Notes on a nanobody against a DUF7344 domain protein, one change at a time

The target is a DUF7344 domain-containing protein from Natrialbaceae, and the binder is a nanobody whose residues are numbered straight along the chain shown, not by an antibody scheme.

Target sequence: MLPLVSEPESLSTLQSTPATETDPATDLLADQQRRTVLEYLVEHDRPVSLVELAEYVTLEQRGHPSGALAATGDALLGTRRRVQLSLRHVHLPALAAADAIDFDVDTNTISLREIGAELLIRR

Starting nanobody sequence: QVQLVESGGGLVQAGGSLRLSCAASGYPFDRLLIGWFRQAPGKEREGVAAMNMGTGRALYADSVKGRFTISRDKGKNTVYLQMDSLKPEDTATYYCAAYVLRLSPGDRVHWGQGTQVTVSS

Computed backbone of the complex, before any changes:
Amino acid sequence: MLPLVSEPESLSTLQSTPATETDPATDLLADQQRRTVLEYLVEHDRPVSLVELAEYVTLEQRGHPSGALAATGDALLGTRRRVQLSLRHVHLPALAAADAIDFDVDTNTISLREIGAELLIRR
Amino acid sequence: QVQLVESGGGLVQAGGSLRLSCAASGYPFDRLLIGWFRQAPGKEREGVAAMNMGTGRALYADSVKGRFTISRDKGKNTVYLQMDSLKPEDTATYYCAAYVLRLSPGDRVHWGQGTQVTVSS
């Protein structure tokens, strides 16, 4: 593996805290879907369902479904299902592990925590 | 564009109270997410509280819940942090920061200069 690039600190024995790729906030919000989730939660002052998030993320990703009736009906539904699975199994667990959200598996709802708002501001 | 001016820091005895203020200008206040952050020497900057200025929804770090209260005065474009039951571990430089909602991603974050809070035993 390559040596570390130049950092303000020596490579000898430390936990570096630069404002770069090692910042947990930078890593988490590199993914557009995770960023979109946090922004949606900030804008909505209530717990939000997984289905609602998946729909919003799908629409935000591709914009308006202006051709959906003719060309994209089944493709849009397939995309929403893939987004929902990705949120449930990858992105929401990553956000919850960082304490950015609460994910209530019994109600399948998501709520914003202060760290989630902090990640948007700090980013 | 967004400009933030903090005030209200100082020295206080443990168990005491302080109120920090952050006056915001240069952008519509109700479109801001404003948070308070703090950084003690040798530690990472951490979030303390945040508020959506449009809705008034407040969020708190677990370490300050029940002791700190974030509030706003929309008429003065000012957000406050009321800090009660202060402990020596609350000693830090406190910053306010604003994130502009609903614009394209990018550099939408603006920071104040910071105000020192020192809690003595």

Every structure and every outcome below is computed by a prediction model; nothing here has been measured in an assay.

The first variant is V100I, in CDR3, and the incumbent it faces is the starting design. V100 makes no steady contact with the target, so this change swaps one greasy, branched side chain for a slightly larger one at a position that does not touch the partner. Predicted affinity is higher, and I100 is carried forward. The new isoleucine makes no steady target contact either, so the contacts do not explain the gain. An effect within the CDR3 loop itself is possible, but nothing in the model shows it.

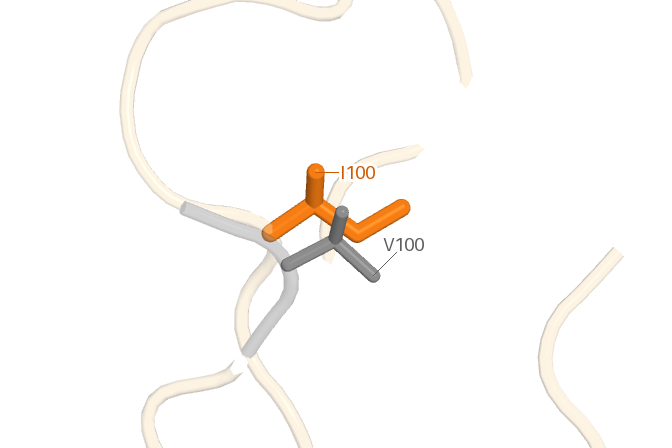
Close-up of V100I, with the old side chain in gray and the new one in orange; target residues would be blue, but none is close enough to be drawn. The close-ups each come from a single predicted structure, whose polar contacts are dashed; the discussion ignores those that don't recur across predictions.

The next variant makes two changes in CDR3, Y99S + L101H. In the incumbent, Y99 hydrogen-bonds to the target's R35 and E39 and lies against E39, L120 and I121, while L101 rests on the target's V42. Together the two changes are computed to be strongly unfavorable, and the incumbent stays. The model no longer places the new side chains with any confidence, so there are no replacement contacts to read. A likely reason is lost bulk and greasiness: serine is far smaller than tyrosine, and histidine is more polar than leucine. Because the changes come as a pair, the damage cannot be assigned to either one.

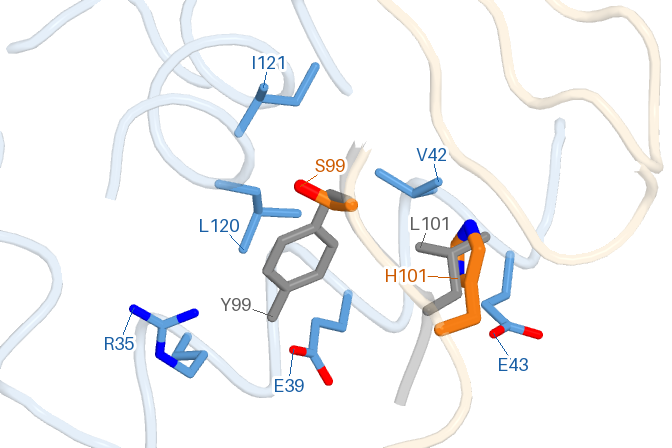
Close-up of Y99S + L101H laid onto the earlier design's pose, with target residues R35, E39, V42, E43, L120 and I121.

R102G tests a single CDR3 position. R102 is busy: it forms salt bridges with the target's E43 and E60, hydrogen-bonds to Y56, and also lies along E43. What would you expect if all of that side chain were removed? Predicted affinity is much lower, and R102 is kept. Glycine has no side chain and no charge, so it has nothing to offer two acidic residues, which probably accounts for the loss. The model gives no reliable placement for G102.

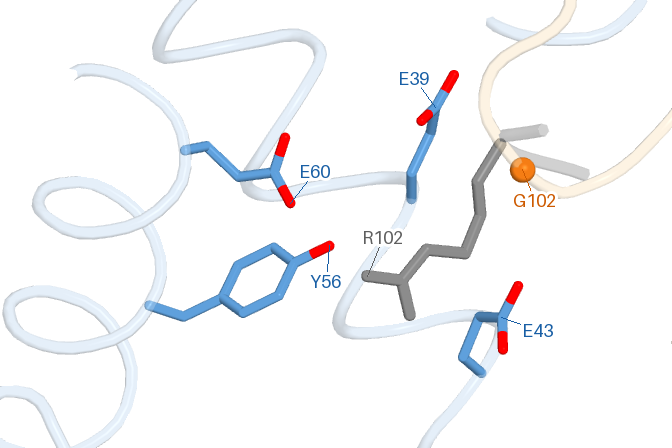
Close-up of R102G laid onto the earlier design's pose, with target residues E39, E43, Y56 and E60.

R57Y moves to CDR2. R57 pairs its positive charge with the target's D45 in a salt bridge and rests against the same residue. Tyrosine is also large and can also hydrogen-bond, but it carries no charge. The change is computed to be strongly unfavorable, so the incumbent is unchanged. With Y57 the predicted interface is too uncertain to show what the ring would touch. The simplest inference is that D45 wants a positive charge opposite it, and that size alone does not substitute.

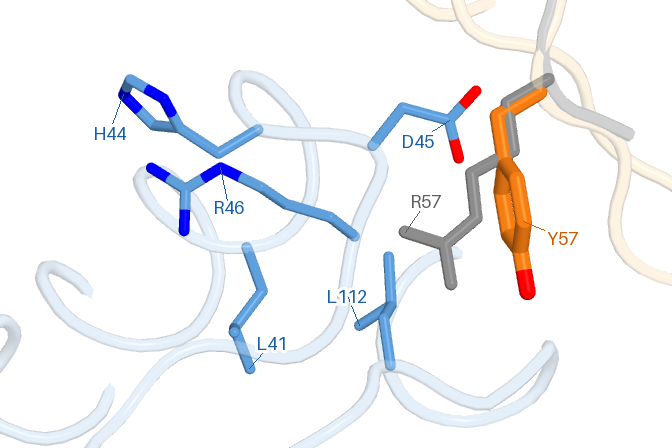
Close-up of R57Y laid onto the earlier design's pose, with target residues L41, H44, D45, R46 and L112.

In V109T, a CDR3 valine that sits against the target's I121 becomes threonine. The two side chains are nearly the same size and shape, but threonine carries a hydroxyl group. Predicted affinity is higher, and T109 joins I100 in the incumbent. T109 keeps its contact with I121 and adds a hydrogen bond from its side chain to the backbone of that same residue. Elsewhere, the binder's L59 loses its contact with the target's R113. The likely reason for the gain is that added hydrogen bond, won without giving up the fit.

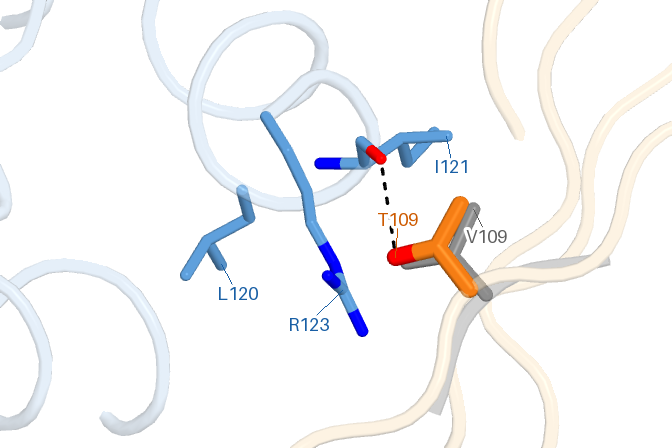
Close-up of V109T, with target residues L120, I121 and R123.

T55S trims one methyl group from a CDR2 residue that only grazes the target's E43. Predicted affinity is essentially unchanged, and the incumbent keeps T55. S55 has no steady contact with the target, and the binder's Y99 no longer lies against E39 in this model. A position with so little contact probably has little to lose from so small a change.

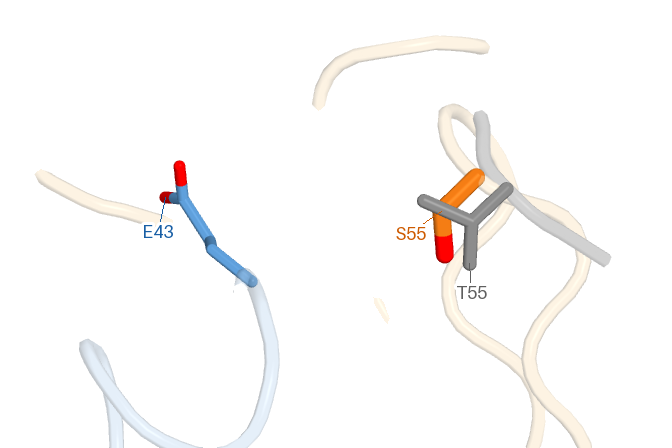
Close-up of T55S, with target residue E43.

R57D returns to the CDR2 arginine. In the current incumbent, R57 still has its salt bridge with the target's D45; it also hydrogen-bonds to the backbone of L41 and rests on D45 and L112. Aspartate is shorter and reverses the charge. Predicted affinity is much lower, and R57 remains. No trustworthy position for D57 emerges. Set beside R57Y, this result fits the same inference: the neutral residue and the acidic one both lack the positive charge that answers D45, and aspartate adds repulsion as well.

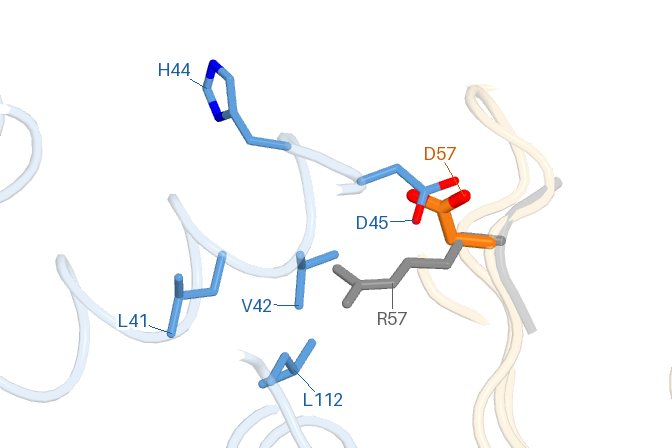
Close-up of R57D laid onto the earlier design's pose, with target residues L41, V42, H44, D45 and L112.

L33R + A97S joins a CDR1 change to a CDR3 change. L33 is in the greasy part of the contact, against the target's V42, A117, L120 and I121; A97 only brushes I121. The pair is computed to be strongly unfavorable and is not carried forward. Neither new side chain is placed confidently. Putting a charged arginine among four hydrophobic residues is a plausible cause, but A97S was made at the same time, so its share remains unknown.

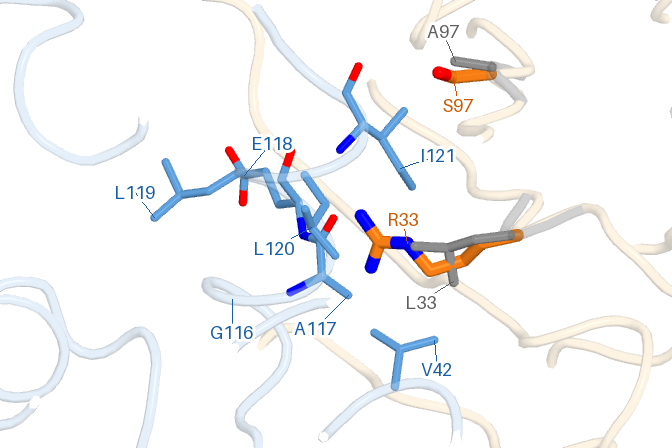
Close-up of L33R + A97S laid onto the earlier design's pose, with target residues V42, G116, A117, E118, L119, L120 and I121.

G35E replaces the smallest residue, at the end of CDR1, with a long acidic one. G35 has only slight contact with the target's I121. Predicted affinity is much lower, so glycine stays. The model cannot settle where E35 goes. Glutamate brings both bulk and charge to a spot beside a hydrophobic residue, and either could be the trouble; this variant does not separate them.

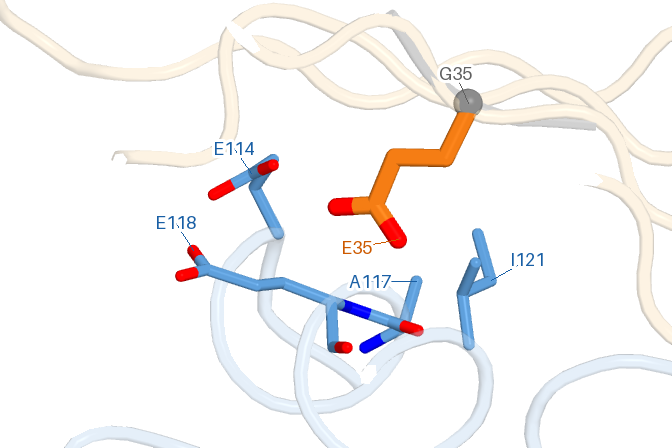
Close-up of G35E laid onto the earlier design's pose, with target residues E114, A117, E118 and I121.

G54R + P105D changes CDR2 and CDR3 together. Neither G54 nor P105 has a steady contact with the target, so here the question is whether new side chains can find something to do. The pair is computed to be favorable, and both changes enter the incumbent. R54 now hydrogen-bonds through its side chain to the backbone of the target's E43, whereas D105 still touches nothing on the target. One less welcome feature appears: the binder's R108 comes close to the target's R35, positive near positive. The new bond from R54 may contribute to the gain, but the two changes have not been tested apart.

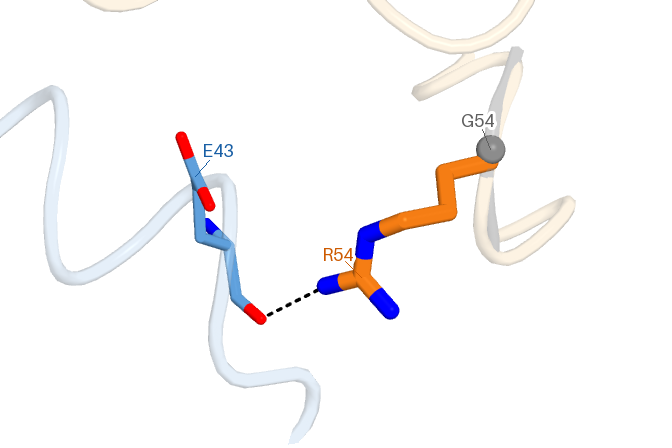
Close-up of G54R, with target residue E43.

M53V shortens a CDR2 side chain that has no steady contact with the target. Predicted affinity stays about level, and M53 is retained. V53 makes no steady contact either. Other parts of the interface do shift: the binder's R57 now touches L112, and R102 gains a hydrogen bond to Y56 and a salt bridge with E60. These extra contacts bring no visible improvement, a useful warning against judging a design by its contact list alone.

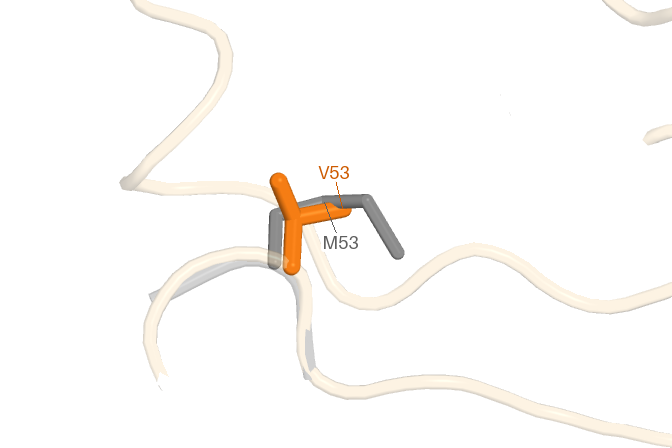
Close-up of M53V, with no target residue close enough to be drawn.

L33V + Y99M looks gentler than the earlier changes at these positions, since both replacements are hydrophobic. L33 touches the target's V42, A117 and I121. Y99 hydrogen-bonds to E39 and lies against E39, L120 and I121. Even so, predicted affinity is much lower, and both original residues stay. The new side chains have no dependable placement. Valine is smaller than leucine, and methionine has neither the aromatic ring nor the hydroxyl of tyrosine; one or both losses may matter, but the pair cannot say which.

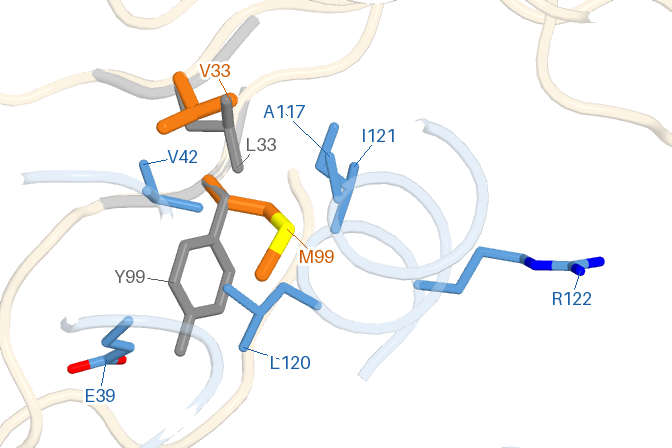
Close-up of L33V + Y99M laid onto the earlier design's pose, with target residues E39, V42, A117, L120, I121 and R122.

T109W asks whether a large aromatic side chain could do more than the threonine now in the incumbent. T109 hydrogen-bonds to the backbone of the target's I121 and rests on that residue. The change is computed to be strongly unfavorable, and T109 holds its place. W109 is not positioned with confidence. Tryptophan is much larger than threonine, and the likeliest explanation is that the space beside I121 does not accommodate it.

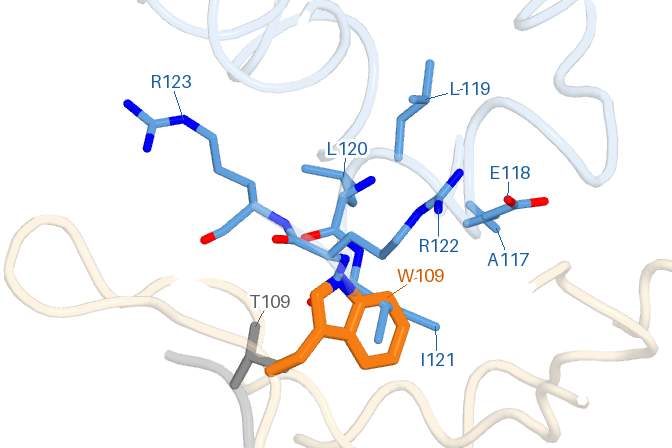
Close-up of T109W laid onto the earlier design's pose, with target residues A117, E118, L119, L120, I121, R122 and R123.

R54N revisits the CDR2 arginine, whose side chain hydrogen-bonds to the backbone of the target's E43. Asparagine is shorter and uncharged. Predicted affinity barely moves, and R54 is kept. N54 makes no steady contact, though the binder's R102 now lies against E43. The bond from R54 therefore seems dispensable in the model, which weakens the case that it drove the gain seen with G54R + P105D.

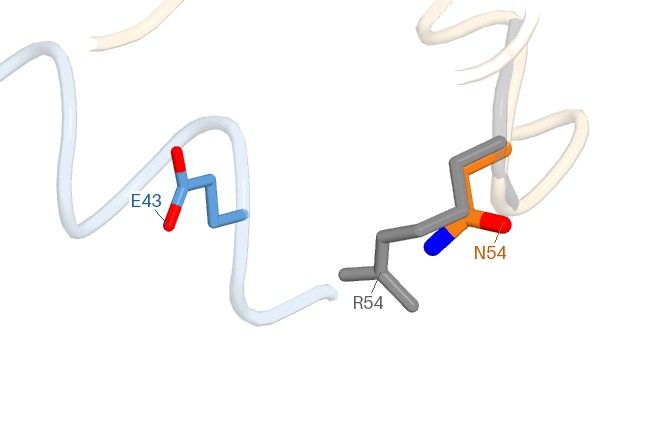
Close-up of R54N, with target residue E43.

T109F tries a smaller aromatic ring than tryptophan at the same CDR3 position. Once more, what is at stake is T109's hydrogen bond to the backbone of the target's I121 and its contact with that side chain. Predicted affinity is much lower, and threonine stays. F109 has no reliable placement. Phenylalanine is still far bulkier than threonine and cannot make a side-chain hydrogen bond, so this result agrees with T109W that large aromatics do not suit the site.

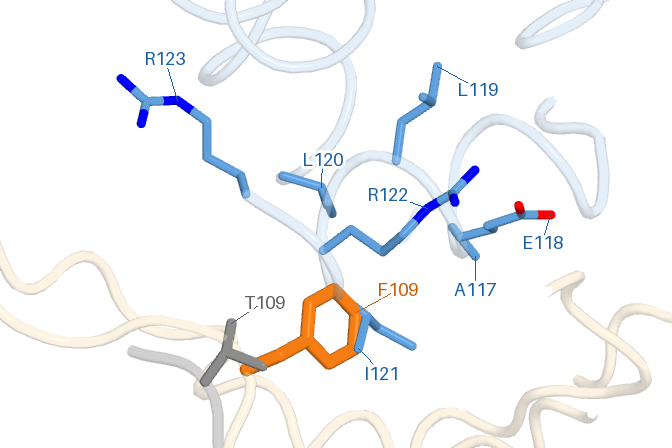
Close-up of T109F laid onto the earlier design's pose, with target residues A117, E118, L119, L120, I121, R122 and R123.

N52A removes a polar CDR2 side chain that hydrogen-bonds to the backbone of the target's V42 and lies against V42. On paper, this gives up a good contact. Yet the change is computed to be favorable, and A52 enters the incumbent. Alanine only skims V42 and E43. Around it, the binder's R57 gains a hydrogen bond to the backbone of H44 and contacts with H44 and L112, while D62 loses its salt bridge with R113, L101 its contact with V42, and R108 its salt bridge with E39. With gains and losses this mixed, the contacts do not clearly explain the result.

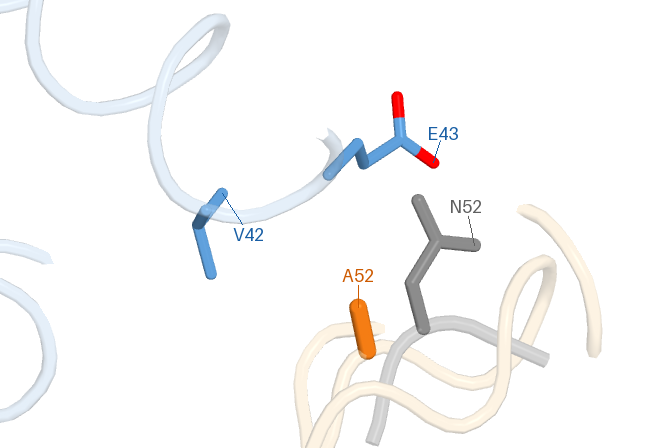
Close-up of N52A, with target residues V42 and E43.

The best design overall is this N52A variant, which carries V100I, V109T, G54R, P105D and N52A together. Its predicted affinity is much higher than that of the starting design, and its interface is modelled with confidence.

Final nanobody sequence: QVQLVESGGGLVQAGGSLRLSCAASGYPFDRLLIGWFRQAPGKEREGVAAMAMRTGRALYADSVKGRFTISRDKGKNTVYLQMDSLKPEDTATYYCAAYILRLSDGDRTHWGQGTQVTVSS

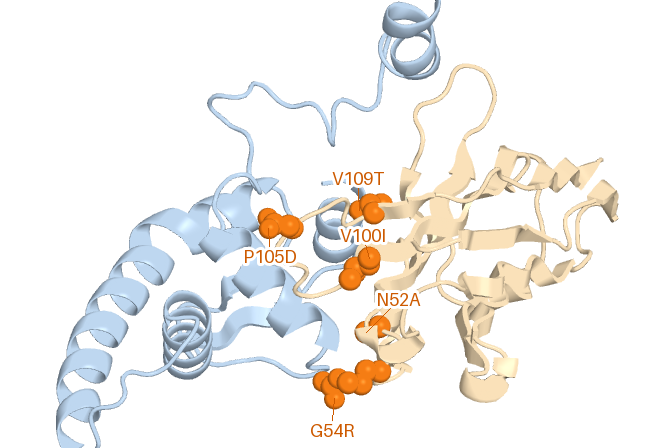
The whole final complex, with the target in pale blue, the binder in pale orange and the side chains that differ from the start as orange spheres.

What does this target want from a binder? The predictions favor matching two features of its surface: a greasy patch formed by V42, L120 and I121, and a group of acids, E39, E43 and D45. For the acids, the clearest lessons are at binder positions 57 and 102. Keep arginine at 57, where both a neutral and an acidic replacement fail, and keep it at 102, where glycine fails. For the greasy patch, keep leucine at 33 and tyrosine at 99, with some reserve, because both were only ever changed alongside another residue. L101 carries the same doubt.

Position 109 favors a small side chain that can hydrogen-bond: threonine is predicted to be better than valine, and large aromatics should be avoided. Position 35 should stay glycine rather than take a bulky acid. Alanine is favored over asparagine at 52, and isoleucine over valine at 100, though in neither case do the contacts show why. Positions 53, 54 and 55 tolerate the small or polar replacements tried, so they offer room for other aims. F37 and L59 also touch the target but were never varied, so their importance is untested. One flaw remains in the final model: the binder's R108 sits close to the target's R35, two positive charges side by side, and no variant has yet explored that position.